Scientist: How does a small protein grip a surface that mixes greasy patches, acidic side chains and exposed backbone? Our target is the transferrin-binding protein B C-lobe/N-lobe beta barrel domain-containing protein from Planktosalinus lacus.

Target sequence: MACSSDDGNSDGDSGTQLYANFDLSGGGLEQGFYEGENPLVAINTNPEEGATVNWSTTRPSDEDPFWRLDIASAEGANYPLTVGTYTLGNIDDFIDGNADFYVAFQSYDVPPESLPYLWGGLGDVQGTLTVTEIQTGVLENGTMDIISGTFEFTASDNNIDGTINQPPLDDIIVTNGEFRAKMGTF

Starting minibinder, 66 residues: MYYLILLDQRKEGDEYYARFIVVDSETRDYSYAYVVFDKDGKLLEVDSEEEDVKKYHSQFKVFLGL

Predicted structure:
């Protein structure tokens, strides 16, 4: 009966399926479950500048996105990525060494007659991202990795250009973030 | 050093257009950059108040996945 650890079925779920999803509320946005496409951790290494890392997901992936989430670092910070918990902040927090990554969430509310709304970036951010697993060389004929984890954060209105003569947008709250993303150097 | 926030991107034909906020890490001032890449990831155009911004074209590509 110990052989009924036939949870080899659970091992079958470790395929190459990629995803990113989270719950969102606030911001005047539709509340609920958000699913992103093309979850990607893109890395560029440069000996003079240091590594740039950008985790991103969007909807939809092959047209103008209705929303986009970016979580980024620069100047070699947090490269290479490892399993662990990282702090999220705005750009000032990142520059000051008070966050490991900075966050920006961009949304087009409806047809692209208006500028995107933006939370984070220069607006306040508090949260965490946890990397739970890194599978090296499993994609793209051995040249790309899979990175999995969770995230949560709150973000305040960045209020640049698209909100002149409007009251500031309410904060967004992102919870139950999960991802399984492709990771590689570009 | 500059740090980037992607504002929007679009593809028209074989060209990729994007607009960024660029934050100067020393002054904390921000400005805008407009960039155009071709289908092969070659930088075609940069319109930015900061002359040095085009030196960081590889960072723009990371945010665009190019």
């Amino acid at each position: 009966m110990a052989c009924s650890s036939d949870d080899g079925n659970s091992d079958g779920d470790s395929g190459t399926q990629l995803y990113a999803n989270f719950d969102l509320s606030g911001g005047g946005l539709e509340q609920g479950f958000y699913e992103g496409e093309n979850p990607l951790v893109a890395i560029n290494t440069n000996p003079e500048e240091g590594a740039t890392v950008n985790w991103s997901t969007t909807r939809p992936s092959d047209e103008d996105p209705f929303w986009r989430l970016d979580i980024a670092s620069a100047e070699g910070a947090n490269y290479p990525l490892t399993v662990g918990t990282y702090t999220l902040g705005n750009i000032d927090d990142f520059i000051d060494g008070n966050a490991d990554f900075y966050v920006a969430f961009q949304s087009y509310d409806v047809p692209p007659e208006s500028l995107p709304y933006l939370w984070g970036g220069l607006g306040d951010v508090q949260g965490t991202l946890t990397v739970t697993e890194i599978q090296t060389g499993v994609l793209e004929n051995g040249t790309m990795d899979i990175i999995s984890g969770t995230f949560e954060f709150t973000a305040s209105d960045n209020n640049i250009d698209g909100t002149i003569n409007q009251p500031p947008l309410d904060d967004i709250i992102v919870t139950n973030g999960e991802f399984r993303a492709k990771m590689g150097t570009f | 050093m500059y740090y980037l926030i992607l504002l929007d991107q679009r593809k028209e034909g074989d060209e990729y257009y994007a607009r960024f906020i660029v934050v100067d890490s020393e002054t904390r001032d921000y400005s805008y950059a407009y960039v155009v890449f071709d289908k092969d990831g070659k930088l075609l155009e940069v319109d930015s108040e900061e002359e040095d911004v085009k030196k960081y074209h590889s960072q723009f590509k990371v945010f665009l996945g190019l």

Colleague: Every structure and binding effect here is inferred by computation, not observed.

Scientist: Is the V23R variant predicted to bind more strongly?

Colleague: No, it appears comparable, so the starting design remains the baseline. On the binder's second strand, Val23 touches target Ile91. Arginine keeps that contact, reaches Leu122 and forms a salt bridge with Asp92. Lost contacts with target Leu118 and Tyr108 may cancel the gain.

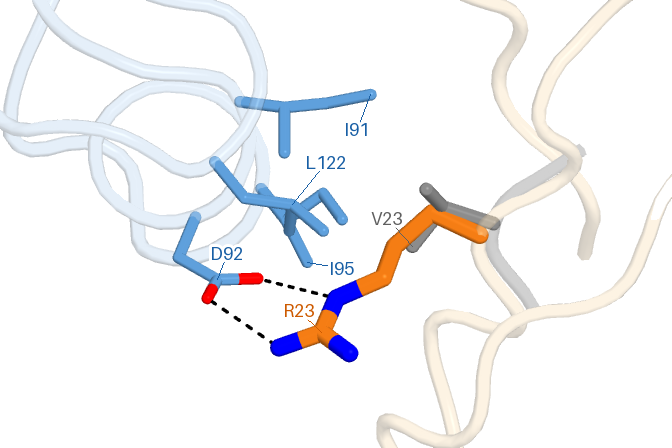
V23R near target Ile91, Asp92 and Leu122, with the old side chain gray, the new one orange and target residues blue. The close-ups each come from a single predicted structure, whose polar contacts are dashed; only those that persist from model to model count as bonds in the text.

Scientist: What would you expect R28I to do to binding?

Colleague: Probably weaken it greatly. Arg28, on the binder's third strand, pairs with Asp92 and Asp96 of the target helix while lying against Ile95. Isoleucine offers those acids no charge, and no reliable binding arrangement emerges.

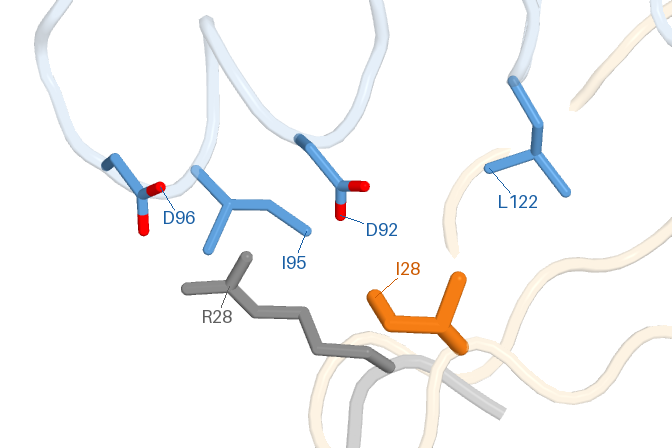
R28I with target Asp92, Ile95 and Asp96.

Scientist: Does the binder bind better with L7G?

Colleague: No, the prediction is far worse. Leu7, on the binder's first strand, only grazes the target. Glycine gains a backbone hydrogen bond to target Gln106, but binder Ile5 loses target Leu118. Glycine's flexibility may loosen the strand.

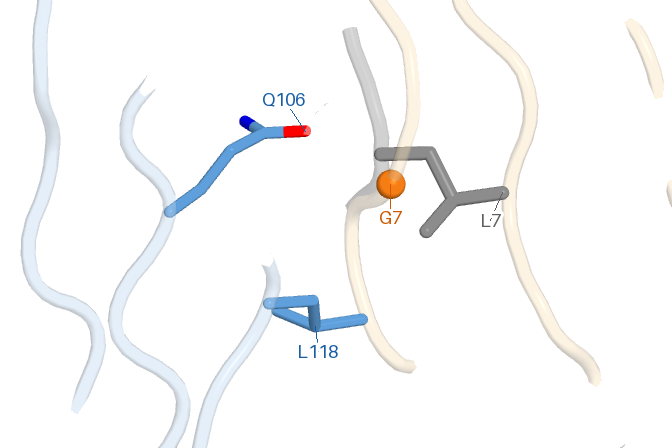
L7G with target Gln106 and Leu118.

Scientist: Is R19L predicted to bind more strongly?

Colleague: No, about equally, and it is not kept. Either side chain at this second-strand position merely brushes target Leu115, so its charge seems to matter little.

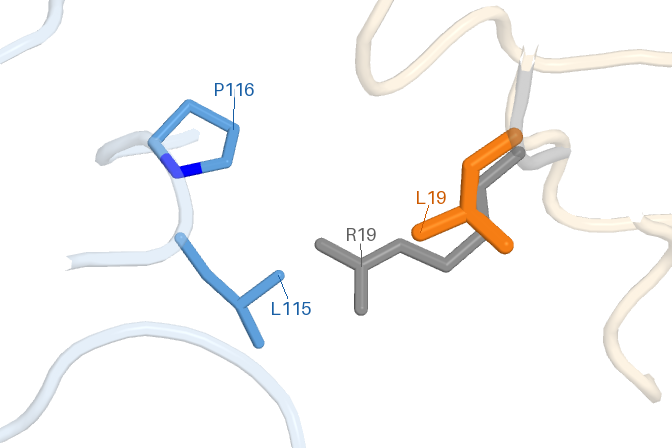
R19L with target Leu115 and Pro116.

Scientist: What do you expect from I5V?

Colleague: Probably weaker binding. Ile5 extends from the binder's first strand to target Ile91, Leu118 and Gly121. Valine, one carbon smaller, retains only Leu118, suggesting that it underfills this nonpolar patch.

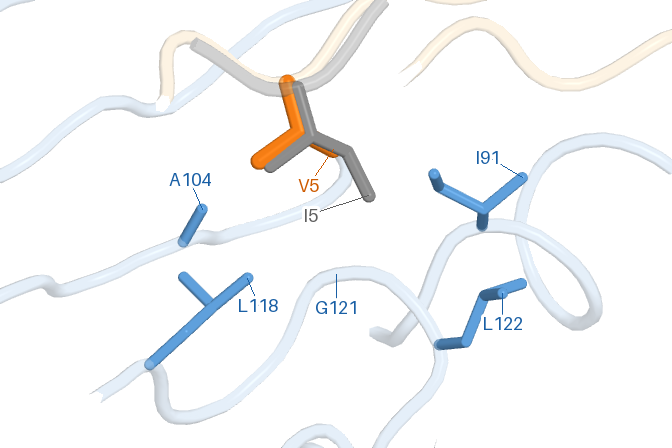
I5V with target Ile91, Leu118 and Gly121.

Scientist: Does M1K improve binding?

Colleague: No, the prediction is about the same, so methionine stays. Both residues rest against target Glu75 from the binder's tip. Lysine forms no salt bridge there, and nearness to an acid evidently isn't enough.

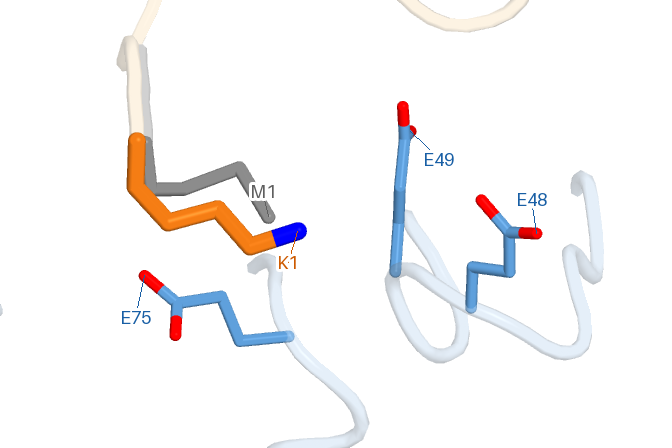
M1K with target Glu48, Glu49 and Glu75.

Scientist: Is I5P predicted to bind more strongly?

Colleague: No, far more weakly. The binder shifts, and position 5 leaves its nonpolar patch for target Arg68, Asp70 and Gln106. Binder Tyr2 takes over Tyr3's contacts with target Ala74 and Glu75. Proline lacks an amide hydrogen and restricts the backbone, which plausibly disrupts the strand's alignment.

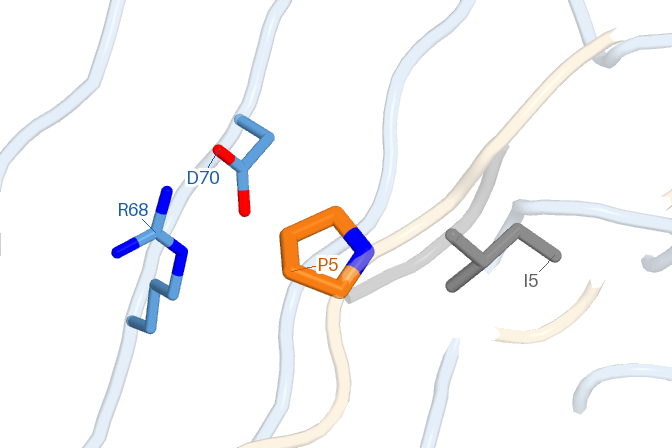
I5P with target Arg68 and Asp70, the old binder laid onto the new pose.

Scientist: What should V62D do to binding?

Colleague: Probably weaken it sharply. Val62, on the binder's second helix, nestles against target Ala42, Asn44, Thr52 and Asn54. Aspartate keeps only a glancing contact with Asn44. Shielding a charge from water is costly, which may explain the retreat.

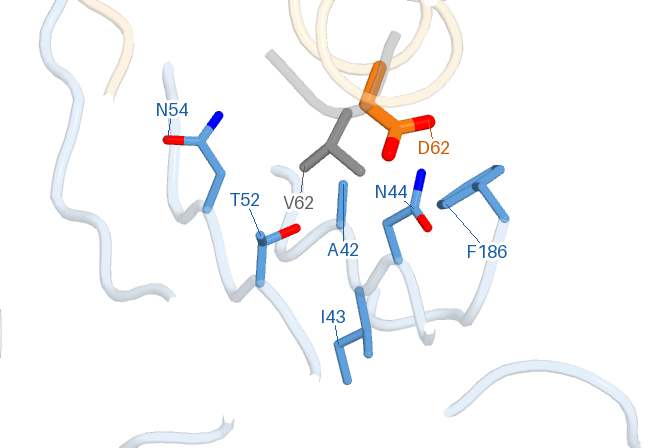
V62D with target Ala42, Asn44, Thr52 and Asn54.

Scientist: Is binding better with R28I+G65A?

Colleague: No, it is predicted to be far worse, with no dependable placement. Binder Gly65, in a loop, only skims target Leu40 and Phe186. R28I removes the salt bridges and was already very damaging alone, so we learn little about alanine.

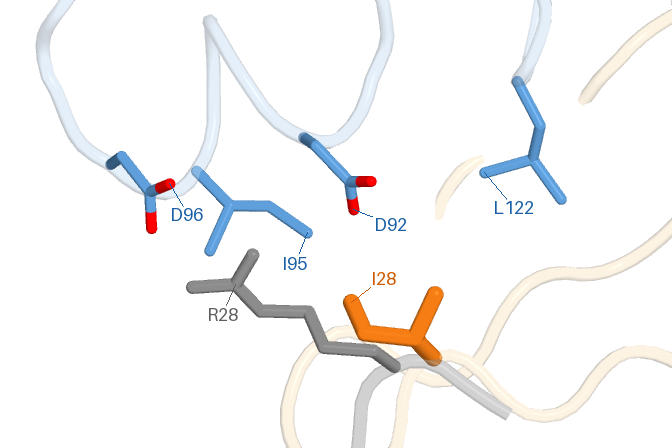
R28I with target Asp92, Ile95 and Asp96.

Scientist: Is L7Y+R28G predicted to bind more strongly?

Colleague: No, far more weakly, again without a credible complex. Glycine removes Arg28's charge and its contact with target Ile95, while tyrosine adds bulk where Leu7 hardly met the target. The lost arginine is a likely cause, but the edits cannot be separated.

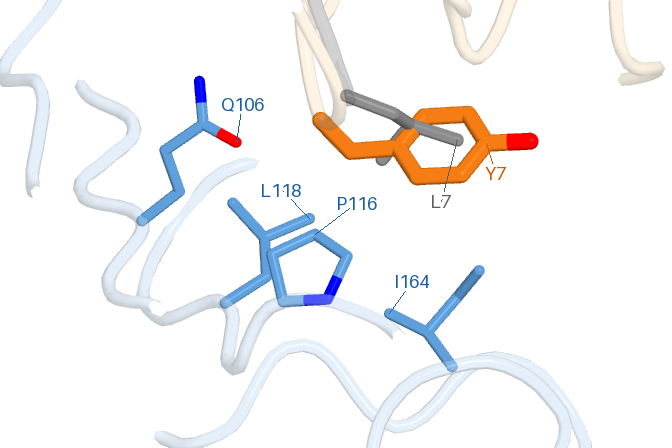
L7Y with target Gln106, Pro116 and Leu118.

Scientist: What would you expect of D8R?

Colleague: Probably stronger binding, and it becomes the baseline. Asp8, on the binder's first strand, touched target Tyr108. Arginine forms a salt bridge with target Asp64 and hydrogen bonds to the backbone of Pro111, Pro112 and Ser114. Its long, positive side chain seems to suit loops offering acid and carbonyl oxygens.

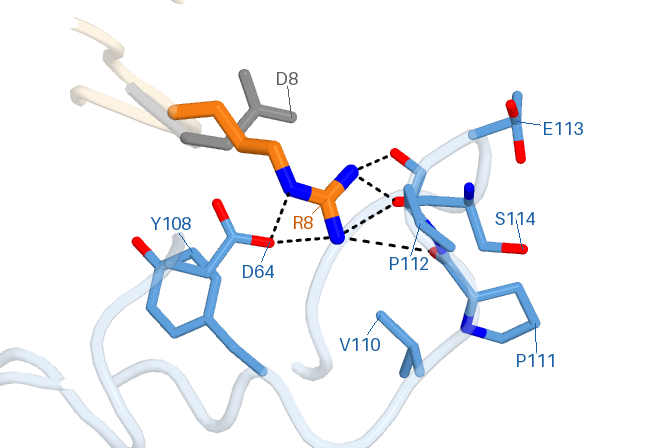
D8R with target Asp64, Pro111, Pro112 and Ser114.

Scientist: Does V23R bind better on this baseline?

Colleague: No, it is predicted to be worse. Binder Val23 now reaches both target Ile91 and Leu122, so arginine adds only the Asp92 salt bridge. Meanwhile, binder Tyr3 loses target Tyr102 and binder Ile5 loses target Leu118. The larger side chain may disturb its neighbors.

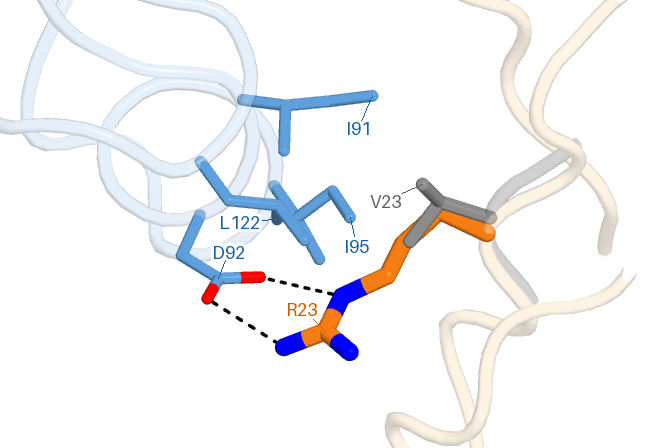
V23R with target Ile91, Asp92 and Leu122.

Scientist: Is I21V predicted to bind more strongly?

Colleague: No, more weakly. Both side chains touch target Ile160 from the binder's second strand, so the contacts don't explain the decline.

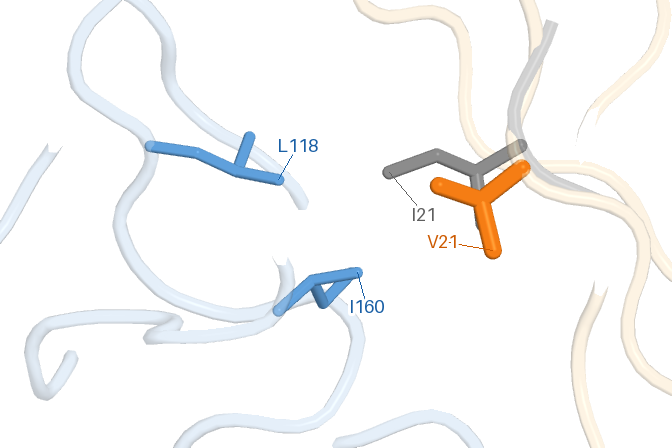
I21V with target Leu118 and Ile160.

Scientist: What might I21M+Y56S do to binding?

Colleague: Probably strengthen it, and both edits join the baseline. Binder position 21 trades target Ile160 for Leu122. In a binder loop, Ser56 hydrogen bonds to target Glu49, where tyrosine simply leaned. Binder Ile5, Tyr30 and Tyr32 gain target Ala104, Leu122 and Leu115, respectively, although binder Ser25 and Phe63 lose contacts. Flexible methionine may let the nonpolar faces settle together, but neither edit can take sole credit.

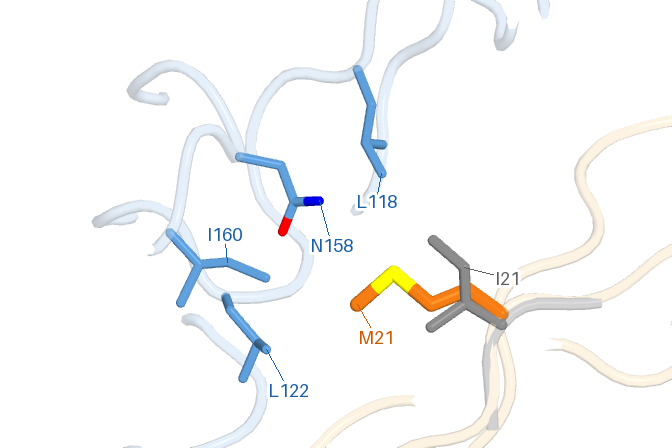
I21M with target Leu122 and Ile160.

Scientist: Does the binder do better with I5W+S56Y?

Colleague: No, the prediction is far worse. Binder Trp5 retains target Ala104, Leu118 and Gly121 but loses Ile91, and restoring tyrosine removes the hydrogen bond to target Glu49. Binder Met21 and Val23 also lose target Leu122. Tryptophan may wedge the surfaces apart, though either edit could contribute.

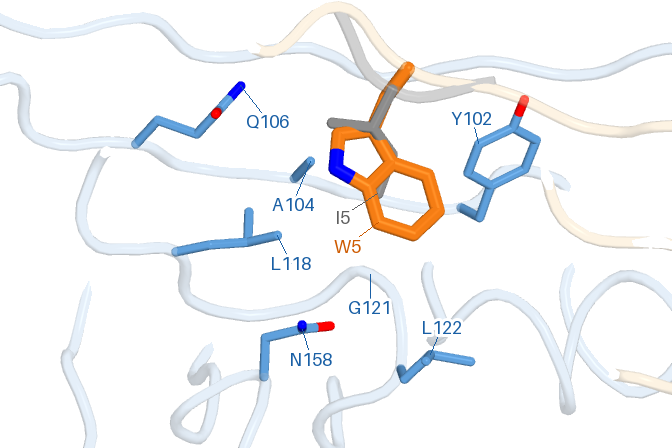
I5W with target Ala104, Leu118 and Gly121.

Scientist: Is V23R+S58N predicted to bind more strongly?

Colleague: No, more weakly. Binder Arg23 again pairs with target Asp92, and binder Ile5 again loses target Leu118. On the binder's second helix, Asn58 hydrogen bonds to target Asn44, giving up serine's bond to Glu49. This resembles the earlier V23R result, leaving asparagine's share uncertain.

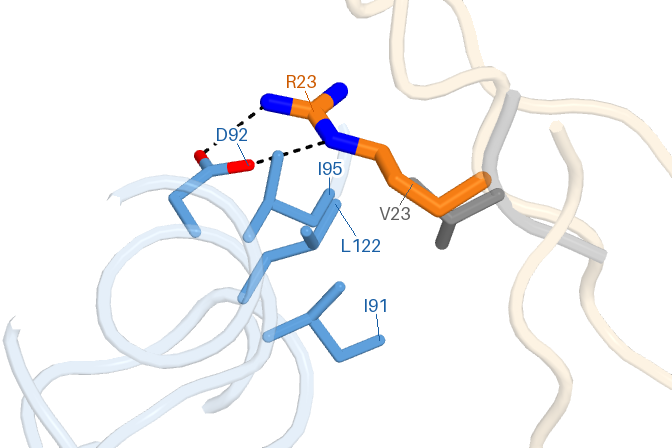
V23R with target Ile91, Asp92 and Leu122.

Scientist: What would you expect R28H+Y30F to do?

Colleague: Probably weaken binding greatly. Binder His28 hydrogen bonds to target Asp92 and touches Ile95, but the salt bridges vanish. Nearby, binder Phe30 keeps tyrosine's contacts with target Leu122 and Ile160. That points toward the shorter, mostly neutral histidine, although losing tyrosine's hydroxyl may also matter.

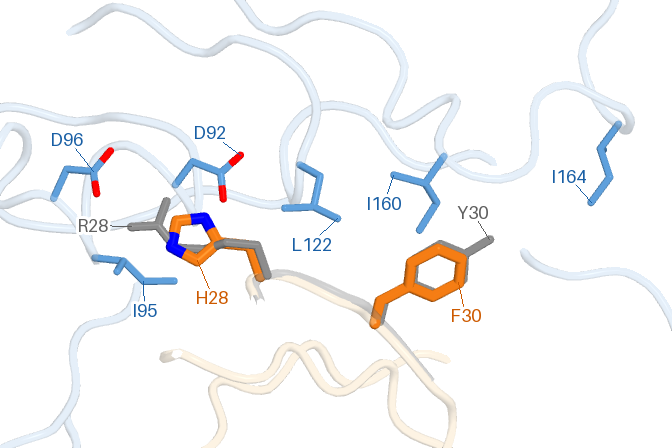
R28H+Y30F with target Asp92, Asp96, Leu122 and Ile160.

Scientist: Which design comes out best overall?

Colleague: The one carrying D8R+I21M+Y56S. It is predicted to bind far better than the start, with a confidently modelled interface.

Final sequence: MYYLILLRQRKEGDEYYARFMVVDSETRDYSYAYVVFDKDGKLLEVDSEEEDVKKSHSQFKVFLGL

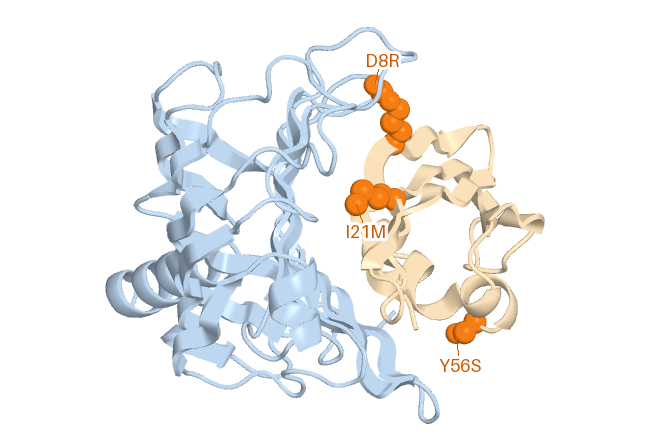
The final complex, with the target pale blue, the binder pale orange and side chains that differ from the start as orange spheres.

Scientist: So what does this target want from a binder?

Colleague: The predictions favor an intact first strand, hydrogen bonded through its backbone to target Tyr102, Gln106 and Tyr108, with binder Tyr3 against the target helix. They favor arginine at binder position 28 for target Asp92 and Asp96, and at position 8 for target Asp64 and the nearby loop backbone.

Nonpolar side chains need the right size: binder Ile5 and Val23 around target Ile91, and binder Val62 against the target strands. Binder Met21 and Ser56 are favored as a pair, facing target Leu122 and Glu49.

The predictions argue against replacing Arg28, shortening residue 5 or 21, putting proline at 5 or glycine at 7, and placing an acid at 62. They also discourage arginine at 23, where the extra salt bridge repeatedly comes at the expense of contacts elsewhere.